Scientist: The target is a SAM-dependent methyltransferase from Stappia sp., possibly just one domain of it: MSHEEAQLERIVNLGGDRHKILEFYEDWASTYARDVVEGIGYTGHVLTAKAVTARVGPEAEILDVGCGTGLVAVELKQRRPALRIDGIDLTRGMLDEAEETQAYRSLVLGDMNHPLDADDDTYDGIVSSGVFTTGHVGPERIDELVRVARPGAPIVLAIRDTAWEGEGFSAHVDLLERQGRLRVEESRREPYLLKTGVFCQLCVLAAA

The starting design is a nanobody, numbered sequentially along its chain: EVQLVESGGGLVQAGGSLRLSCVASGITGLSDYTAWYRQPPGNERDWVATIDDDGPTYADSVKGRFTVSRDNAKNTLYLQMNSLEPEDTATYYCWDFEDTIWGQGTLVTVSS

Folding the sequences together gives this model.
């Protein structure tokens, strides 16, 4: 088992405990980007960046929820240099790495289990890759993403396959669509960790 | 615009071999990470093998029997499949990391 695979196994075994998750990512922050991209073939940043940039204008305001070390924002800026990207993450060490990318307009330390510090209908697009995988943030938090997204704005989520079905994300997205709070524009299974064969569900939602 | 085209599939007896090709067309060609997947009849797509600059990685079910390789000059990804078994029957797809696209697939049928 590679070091990178062992790290992923450890995070899953933390059971969503905020304190343990925070400590884990603080310890990993300095090598995280290299370990996940080069070590296990992580695709979430490319998948979500491609999907959202297909649906927003060149100067769109984007929220990167659970931004980590900033992989998504780097990908976004390579595709659309004029995007205005805000990031939020639970972990100071991750945000320190994200700041060094120089891809963000603002970075905020925050727990996604609390209301986001943003008004209703603020963002032209929202991306989140990997934040729902840890078990810390449940499917009900998608409601908050809908709140801060402008009507019609894309909300693009990459959710590890096991969480999509096993932690109620599929069911909750269906519920929100039945309630008219979002439309599901795309939902497909995509490669997620290329060196281990793990898949994610890539969901492109439109806020109502 | 990049397209991926798989070829080399067909009907083969158990114990036989096939070599699949995936040609990338377009200016960018194959990215640094490229992979083979397969979809058995009536099932989800499964991972087969990935190759990058550090070399190949394989699913446990094919390790030792399949070899992935690439020819960057031809923008082509290969899958050499040896010692084929009926459970290897599937449509085989290639996938490209940078463009996040699939090919159309090539059918491999392994008869007993």

How does it sit?

Colleague: All structures and effects here are predictions, with no binding measurements behind them. The nanobody gathers around a target loop carrying Leu194 and Lys195. Its Tyr33, Thr50, Trp95 and Phe97 pack against Leu194, Trp47 and Thr50 hydrogen-bond to that residue's backbone, and Asp52 forms a salt bridge with Lys195. Tyr33 also hydrogen-bonds to the backbone of the target's Val37 and Glu38.

To one side, CDR3 meets the target helix bearing Val46, Leu47 and Lys50. The nanobody's framework covers the target's strand residues Arg189, Pro191 and Phe199.

Scientist: In the nanobody's CDR3, Asp99 makes a backbone hydrogen bond to the target's Lys50. What does Asp99→Arg do?

Colleague: The prediction is about level, so the parent sequence, meaning the best design so far, stays. Arginine keeps the same bond. A backbone contact needs no particular side chain, which may be why reversing the charge matters so little.

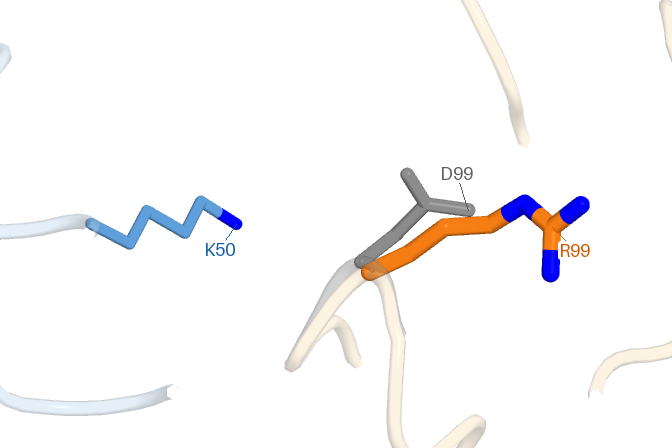
Asp99→Arg beside the target's Lys50, with the old side chain in gray, the new one in orange and target residues in blue. Only one of the repeated predictions is pictured each time, with dashes for its possible hydrogen bonds; some don't hold up in repeat predictions, and the text doesn't count them.

Scientist: Nearby, our Phe97 rests against the target's Thr43, Val46 and Leu194. What about Phe97→Trp?

Colleague: It comes out roughly even and is not kept. Tryptophan retains those contacts, reaches the target's Val37 and hydrogen-bonds to the backbone of Tyr42. Elsewhere, the nanobody's Glu44 gains a salt bridge with the target's Arg189. The larger ring evidently fits, but the extra contacts bring no clear predicted gain.

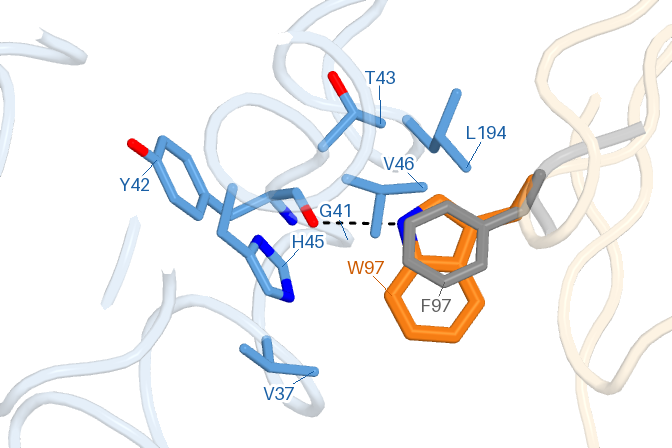
Phe97→Trp among the target's Val37, Tyr42, Thr43, Val46 and Leu194.

Scientist: Asp54 in CDR2 only grazes the target's Lys195. How does Asp54→Thr fare?

Colleague: Predicted binding is essentially unchanged, and aspartate stays. Threonine hydrogen-bonds to Lys195, but at the edge of the interface such a bond probably gains little over contact with water.

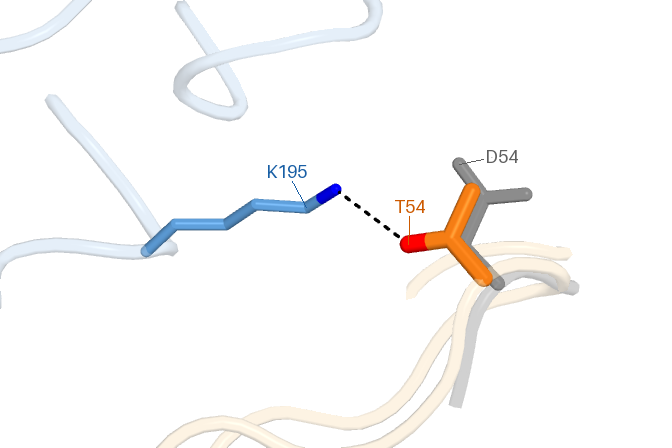
Asp54→Thr near the target's Lys195.

Scientist: Back in CDR3, Glu98 has only faint contact with the target's Val46 and Arg79. What happens with Glu98→Arg?

Colleague: That design comes out ahead in the prediction and becomes the parent sequence. Arg98 forms a salt bridge with Glu75 on a target helix. It also lies near the positive Arg79, so I infer that the long side chain's pairing with the acid outweighs that repulsion.

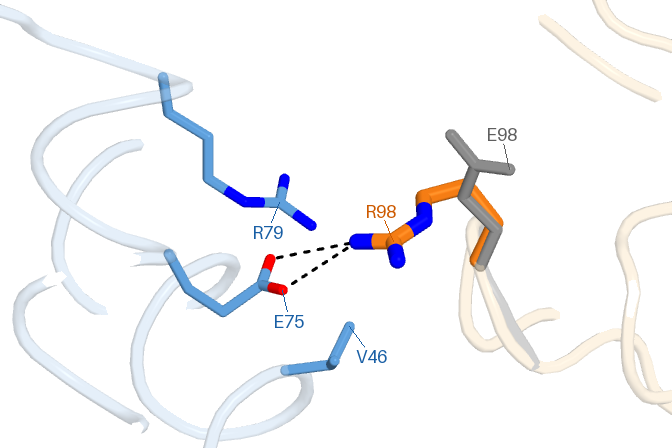
Glu98→Arg with the target's Val46, Glu75 and Arg79.

Scientist: With Arg98 in place, our Asp54 still just brushes the target's Lys195. What does Asp54→Glu give?

Colleague: Much the same prediction, so it is not adopted. The longer acid also makes only marginal contact with the lysine.

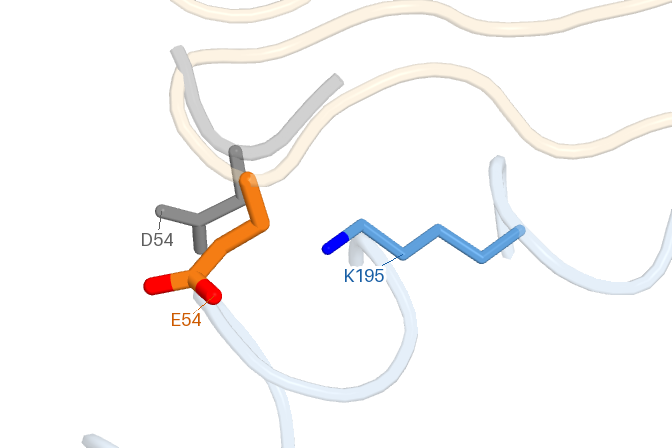
Asp54→Glu beside the target's Lys195.

Scientist: Thr57, also in CDR2, is likewise at the fringe of the target's Lys195. And Thr57→Asn?

Colleague: The predicted effect is neutral, and threonine remains. Asparagine packs against the lysine, but closer contact with that flexible side chain seems to be worth little by itself.

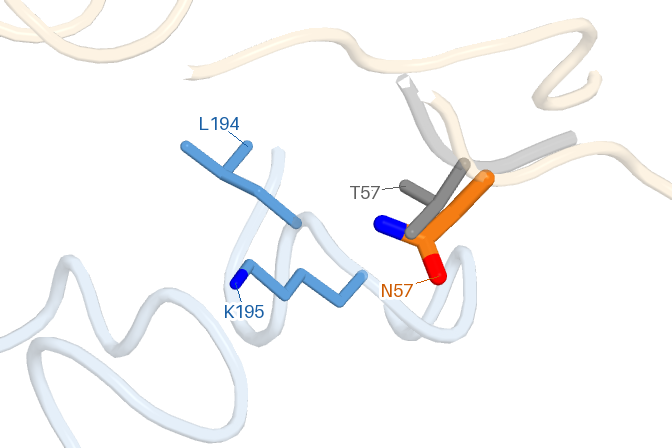
Thr57→Asn near the target's Leu194 and Lys195.

Scientist: Thr100 in CDR3 lies against the target's Val46 and Leu47 and hydrogen-bonds to Lys50. What follows from Thr100→Asp?

Colleague: It is a far poorer predicted binder and is discarded. Aspartate loses the packing and the hydrogen bond, and sits near the target's negative Glu190. Two other contacts of the parent sequence also go, our Phe97 with the target's His45 and our Trp102 with Glu190, though our Tyr33 picks up the target's Gly41.

Threonine offers a methyl group for greasy neighbours and a hydroxyl for a polar one. Swapping both for a charge beside another acid probably unsettles this part of CDR3.

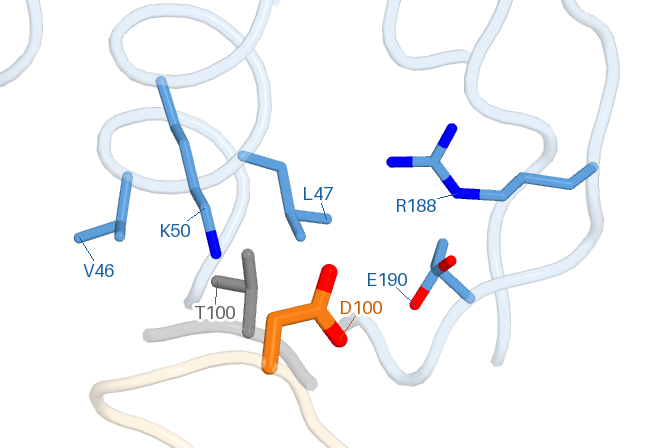
Thr100→Asp with the target's Val46, Leu47, Lys50 and Glu190.

Scientist: Our Arg98 pairs with the target's Glu75 and sits near Arg79. What about Arg98→Gln?

Colleague: The predicted effect is negative, so arginine stays. Glutamine has no salt bridge and only skims Val46 and Arg79, as the original glutamate did. That suggests arginine's advantage comes from engaging Glu75, beyond merely removing an acid.

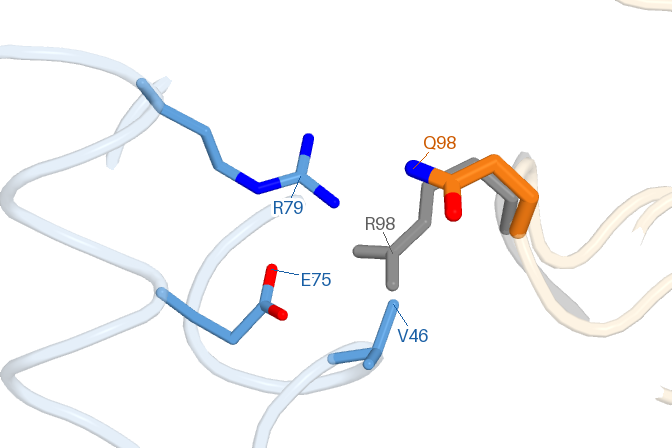
Arg98→Gln with the target's Val46, Glu75 and Arg79.

Scientist: Return to our Thr57 and its light touch on the target's Lys195. How does Thr57→Glu do?

Colleague: It is about even in the prediction and is not carried forward. Glutamate packs against the lysine without forming a salt bridge. Opposite charges on neighbouring residues don't guarantee a pair.

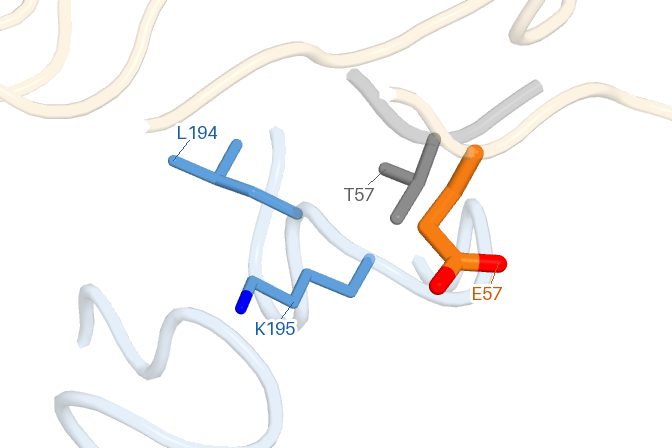
Thr57→Glu near the target's Leu194 and Lys195.

Scientist: And Thr57→Leu, starting from that same glancing contact?

Colleague: This one comes out behind in the prediction, so we keep Thr57. Leucine packs against the target's Lys195, and our Tyr33 now does too. Asparagine and glutamate packed there without penalty, so the contacts don't explain the drop. Perhaps this peripheral spot suits polar side chains better.

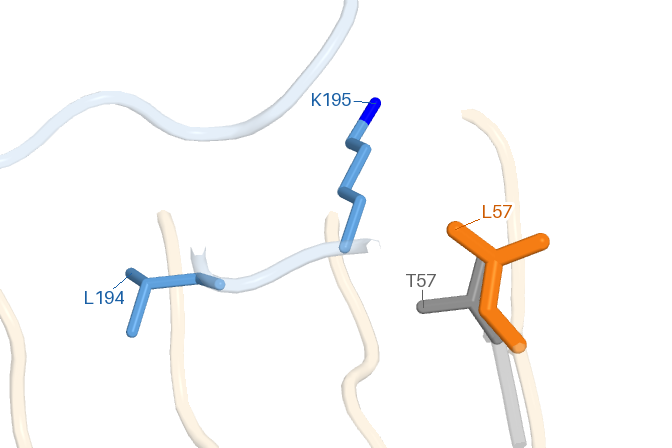
Thr57→Leu near the target's Leu194 and Lys195.

Scientist: The nanobody's Thr50, in CDR2, packs against the target's Leu194 and hydrogen-bonds to its backbone. What does Thr50→Arg do?

Colleague: The predicted effect is strongly negative, and the replacement is dropped. Arginine keeps the backbone bond but packs against Lys195 instead of Leu194. Our Trp47 loses its own bond to Leu194 and its packing on the target's Lys195 and Thr196.

New salt bridges, from our Asp53 to Lys195 and our Asp99 to the target's Arg79, don't compensate. The long side chain probably crowds a snug site and shifts the target loop away from Trp47.

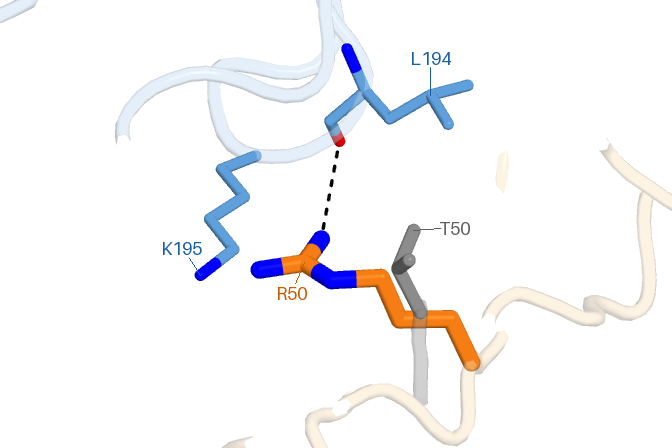
Thr50→Arg against the target's Leu194 and Lys195.

Scientist: In the parent sequence, Phe97 touches the target's Thr43, His45, Val46 and Leu194. What happens with Phe97→Ser?

Colleague: That makes a poorer predicted binder, and phenylalanine stays. Serine hardly reaches Val46 and Leu194, and our Arg98 moves away from the target's Glu75 and Arg79, losing its salt bridge. A side chain this small may leave Leu194 too poorly covered.

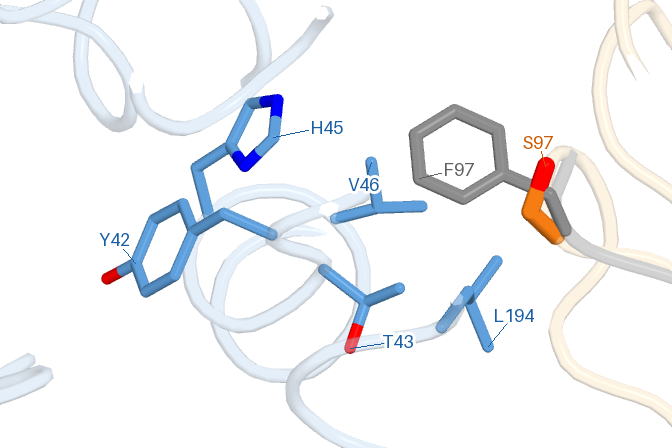
Phe97→Ser among the target's Thr43, His45, Val46 and Leu194.

Scientist: Tyr33 in CDR1 packs against the target's Leu194, and in the current parent sequence lacks its initial backbone bonds. What about Tyr33→Ile?

Colleague: It is a better predicted binder, and Ile33 joins Arg98 in the parent sequence. Isoleucine packs against the same leucine, so the contacts alone don't explain the gain. A compact, branched hydrocarbon may fit there better than a large ring whose hydroxyl has no partner on the target.

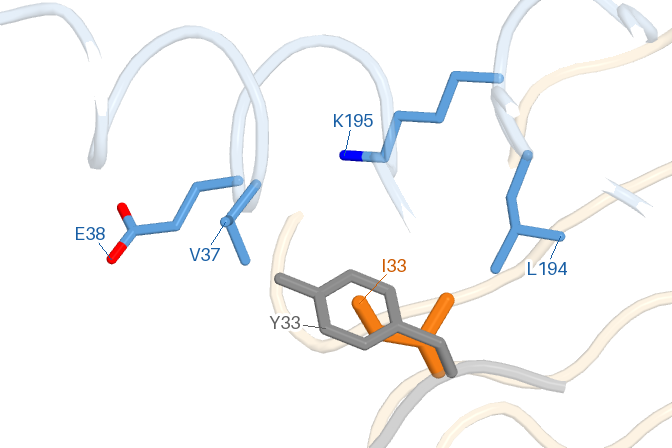
Tyr33→Ile with the target's Val37, Glu38, Leu194 and Lys195.

Scientist: Our Asp99 still has its backbone bond to the target's Lys50. How does Asp99→Glu compare?

Colleague: There is no real predicted difference, so aspartate remains. The bond persists, as it did with arginine, again suggesting that the backbone does the work here.

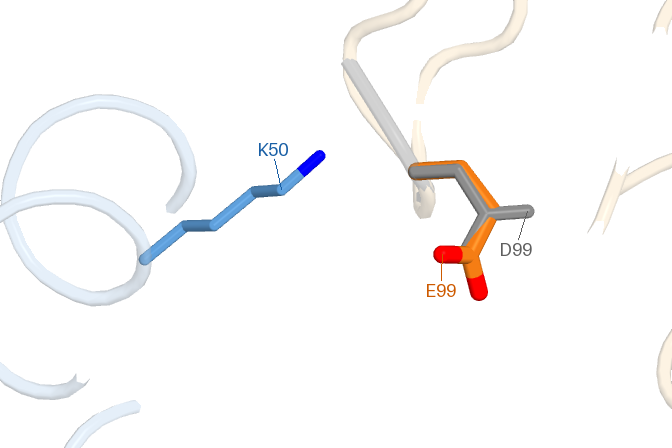
Asp99→Glu beside the target's Lys50.

Scientist: Our Asp54 remains on the margin of the target's Lys195. What does Asp54→Glu do alongside Ile33?

Colleague: It is level in the prediction and is not retained. This time glutamate forms a salt bridge with Lys195, but also approaches the target's negative Glu38. The attraction and repulsion may cancel, or the position may simply matter little.

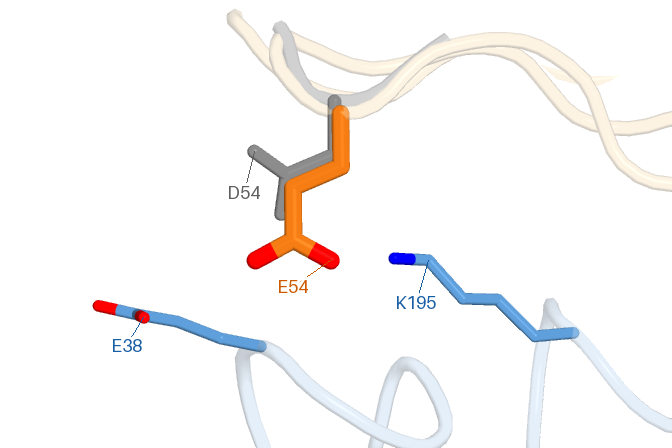
Asp54→Glu with the target's Glu38 and Lys195.

Scientist: Our Phe97 still lies against the target's Thr43, His45, Val46 and Leu194. And Phe97→Asn?

Colleague: The design comes out about even in the prediction, leaving the parent sequence unchanged. Asparagine packs only against Leu194, and our Arg98 again loses its salt bridge with Glu75 and its proximity to Arg79.

Serine lost that bridge too, so the loss alone can't account for serine's result. Retaining the packing on Leu194 may be the difference, but the two were made in different parent sequences, so Ile33 could also contribute.

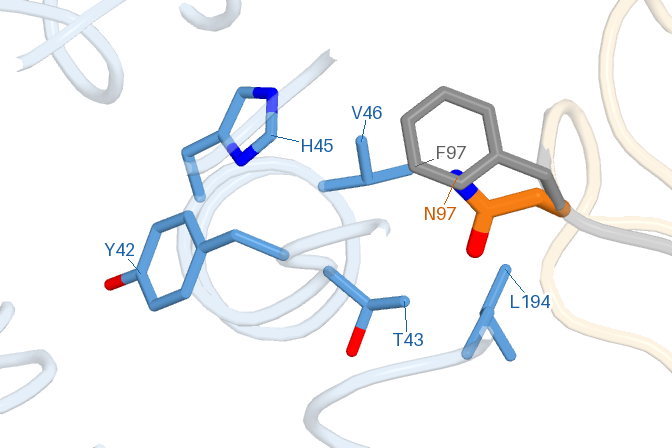
Phe97→Asn among the target's Thr43, His45, Val46 and Leu194.

Scientist: Which design is best overall?

Colleague: The one carrying Glu98→Arg and Tyr33→Ile: EVQLVESGGGLVQAGGSLRLSCVASGITGLSDITAWYRQPPGNERDWVATIDDDGPTYADSVKGRFTVSRDNAKNTLYLQMNSLEPEDTATYYCWDFRDTIWGQGTLVTVSS

It comes out far ahead of the starting design in the prediction, and its interface is modelled with confidence.

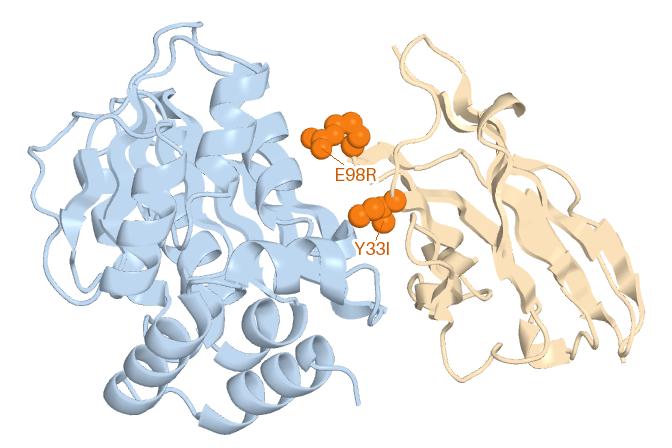
The whole final complex, with the target in pale blue, the nanobody in pale orange and the side chains that differ from the start as orange spheres.

Scientist: So what does this target want from a binder?

Colleague: The predictions favor close packing around its Leu194, with isoleucine over tyrosine at nanobody position 33 and a small threonine at 50, beside Trp47 and Trp95. Position 97 accepts either aromatic ring tried, and even asparagine alongside Ile33. At the target's helices, they favor Thr100 against Val46, Leu47 and Lys50, and Arg98 within reach of Glu75. The nanobody's Asp52 salt bridge and its framework contacts around the target's Pro191 persist in the final design, though no replacement tests them directly.

Nanobody positions 54 and 99 tolerate the replacements tried, as does 57 with polar ones, and extra contacts with the target's Lys195 from 54 or 57 bring no predicted gain. The predictions argue most strongly against a bulky, charged arginine at 50 and an aspartate at 100, and also against leucine at 57, serine at 97 and glutamine at 98.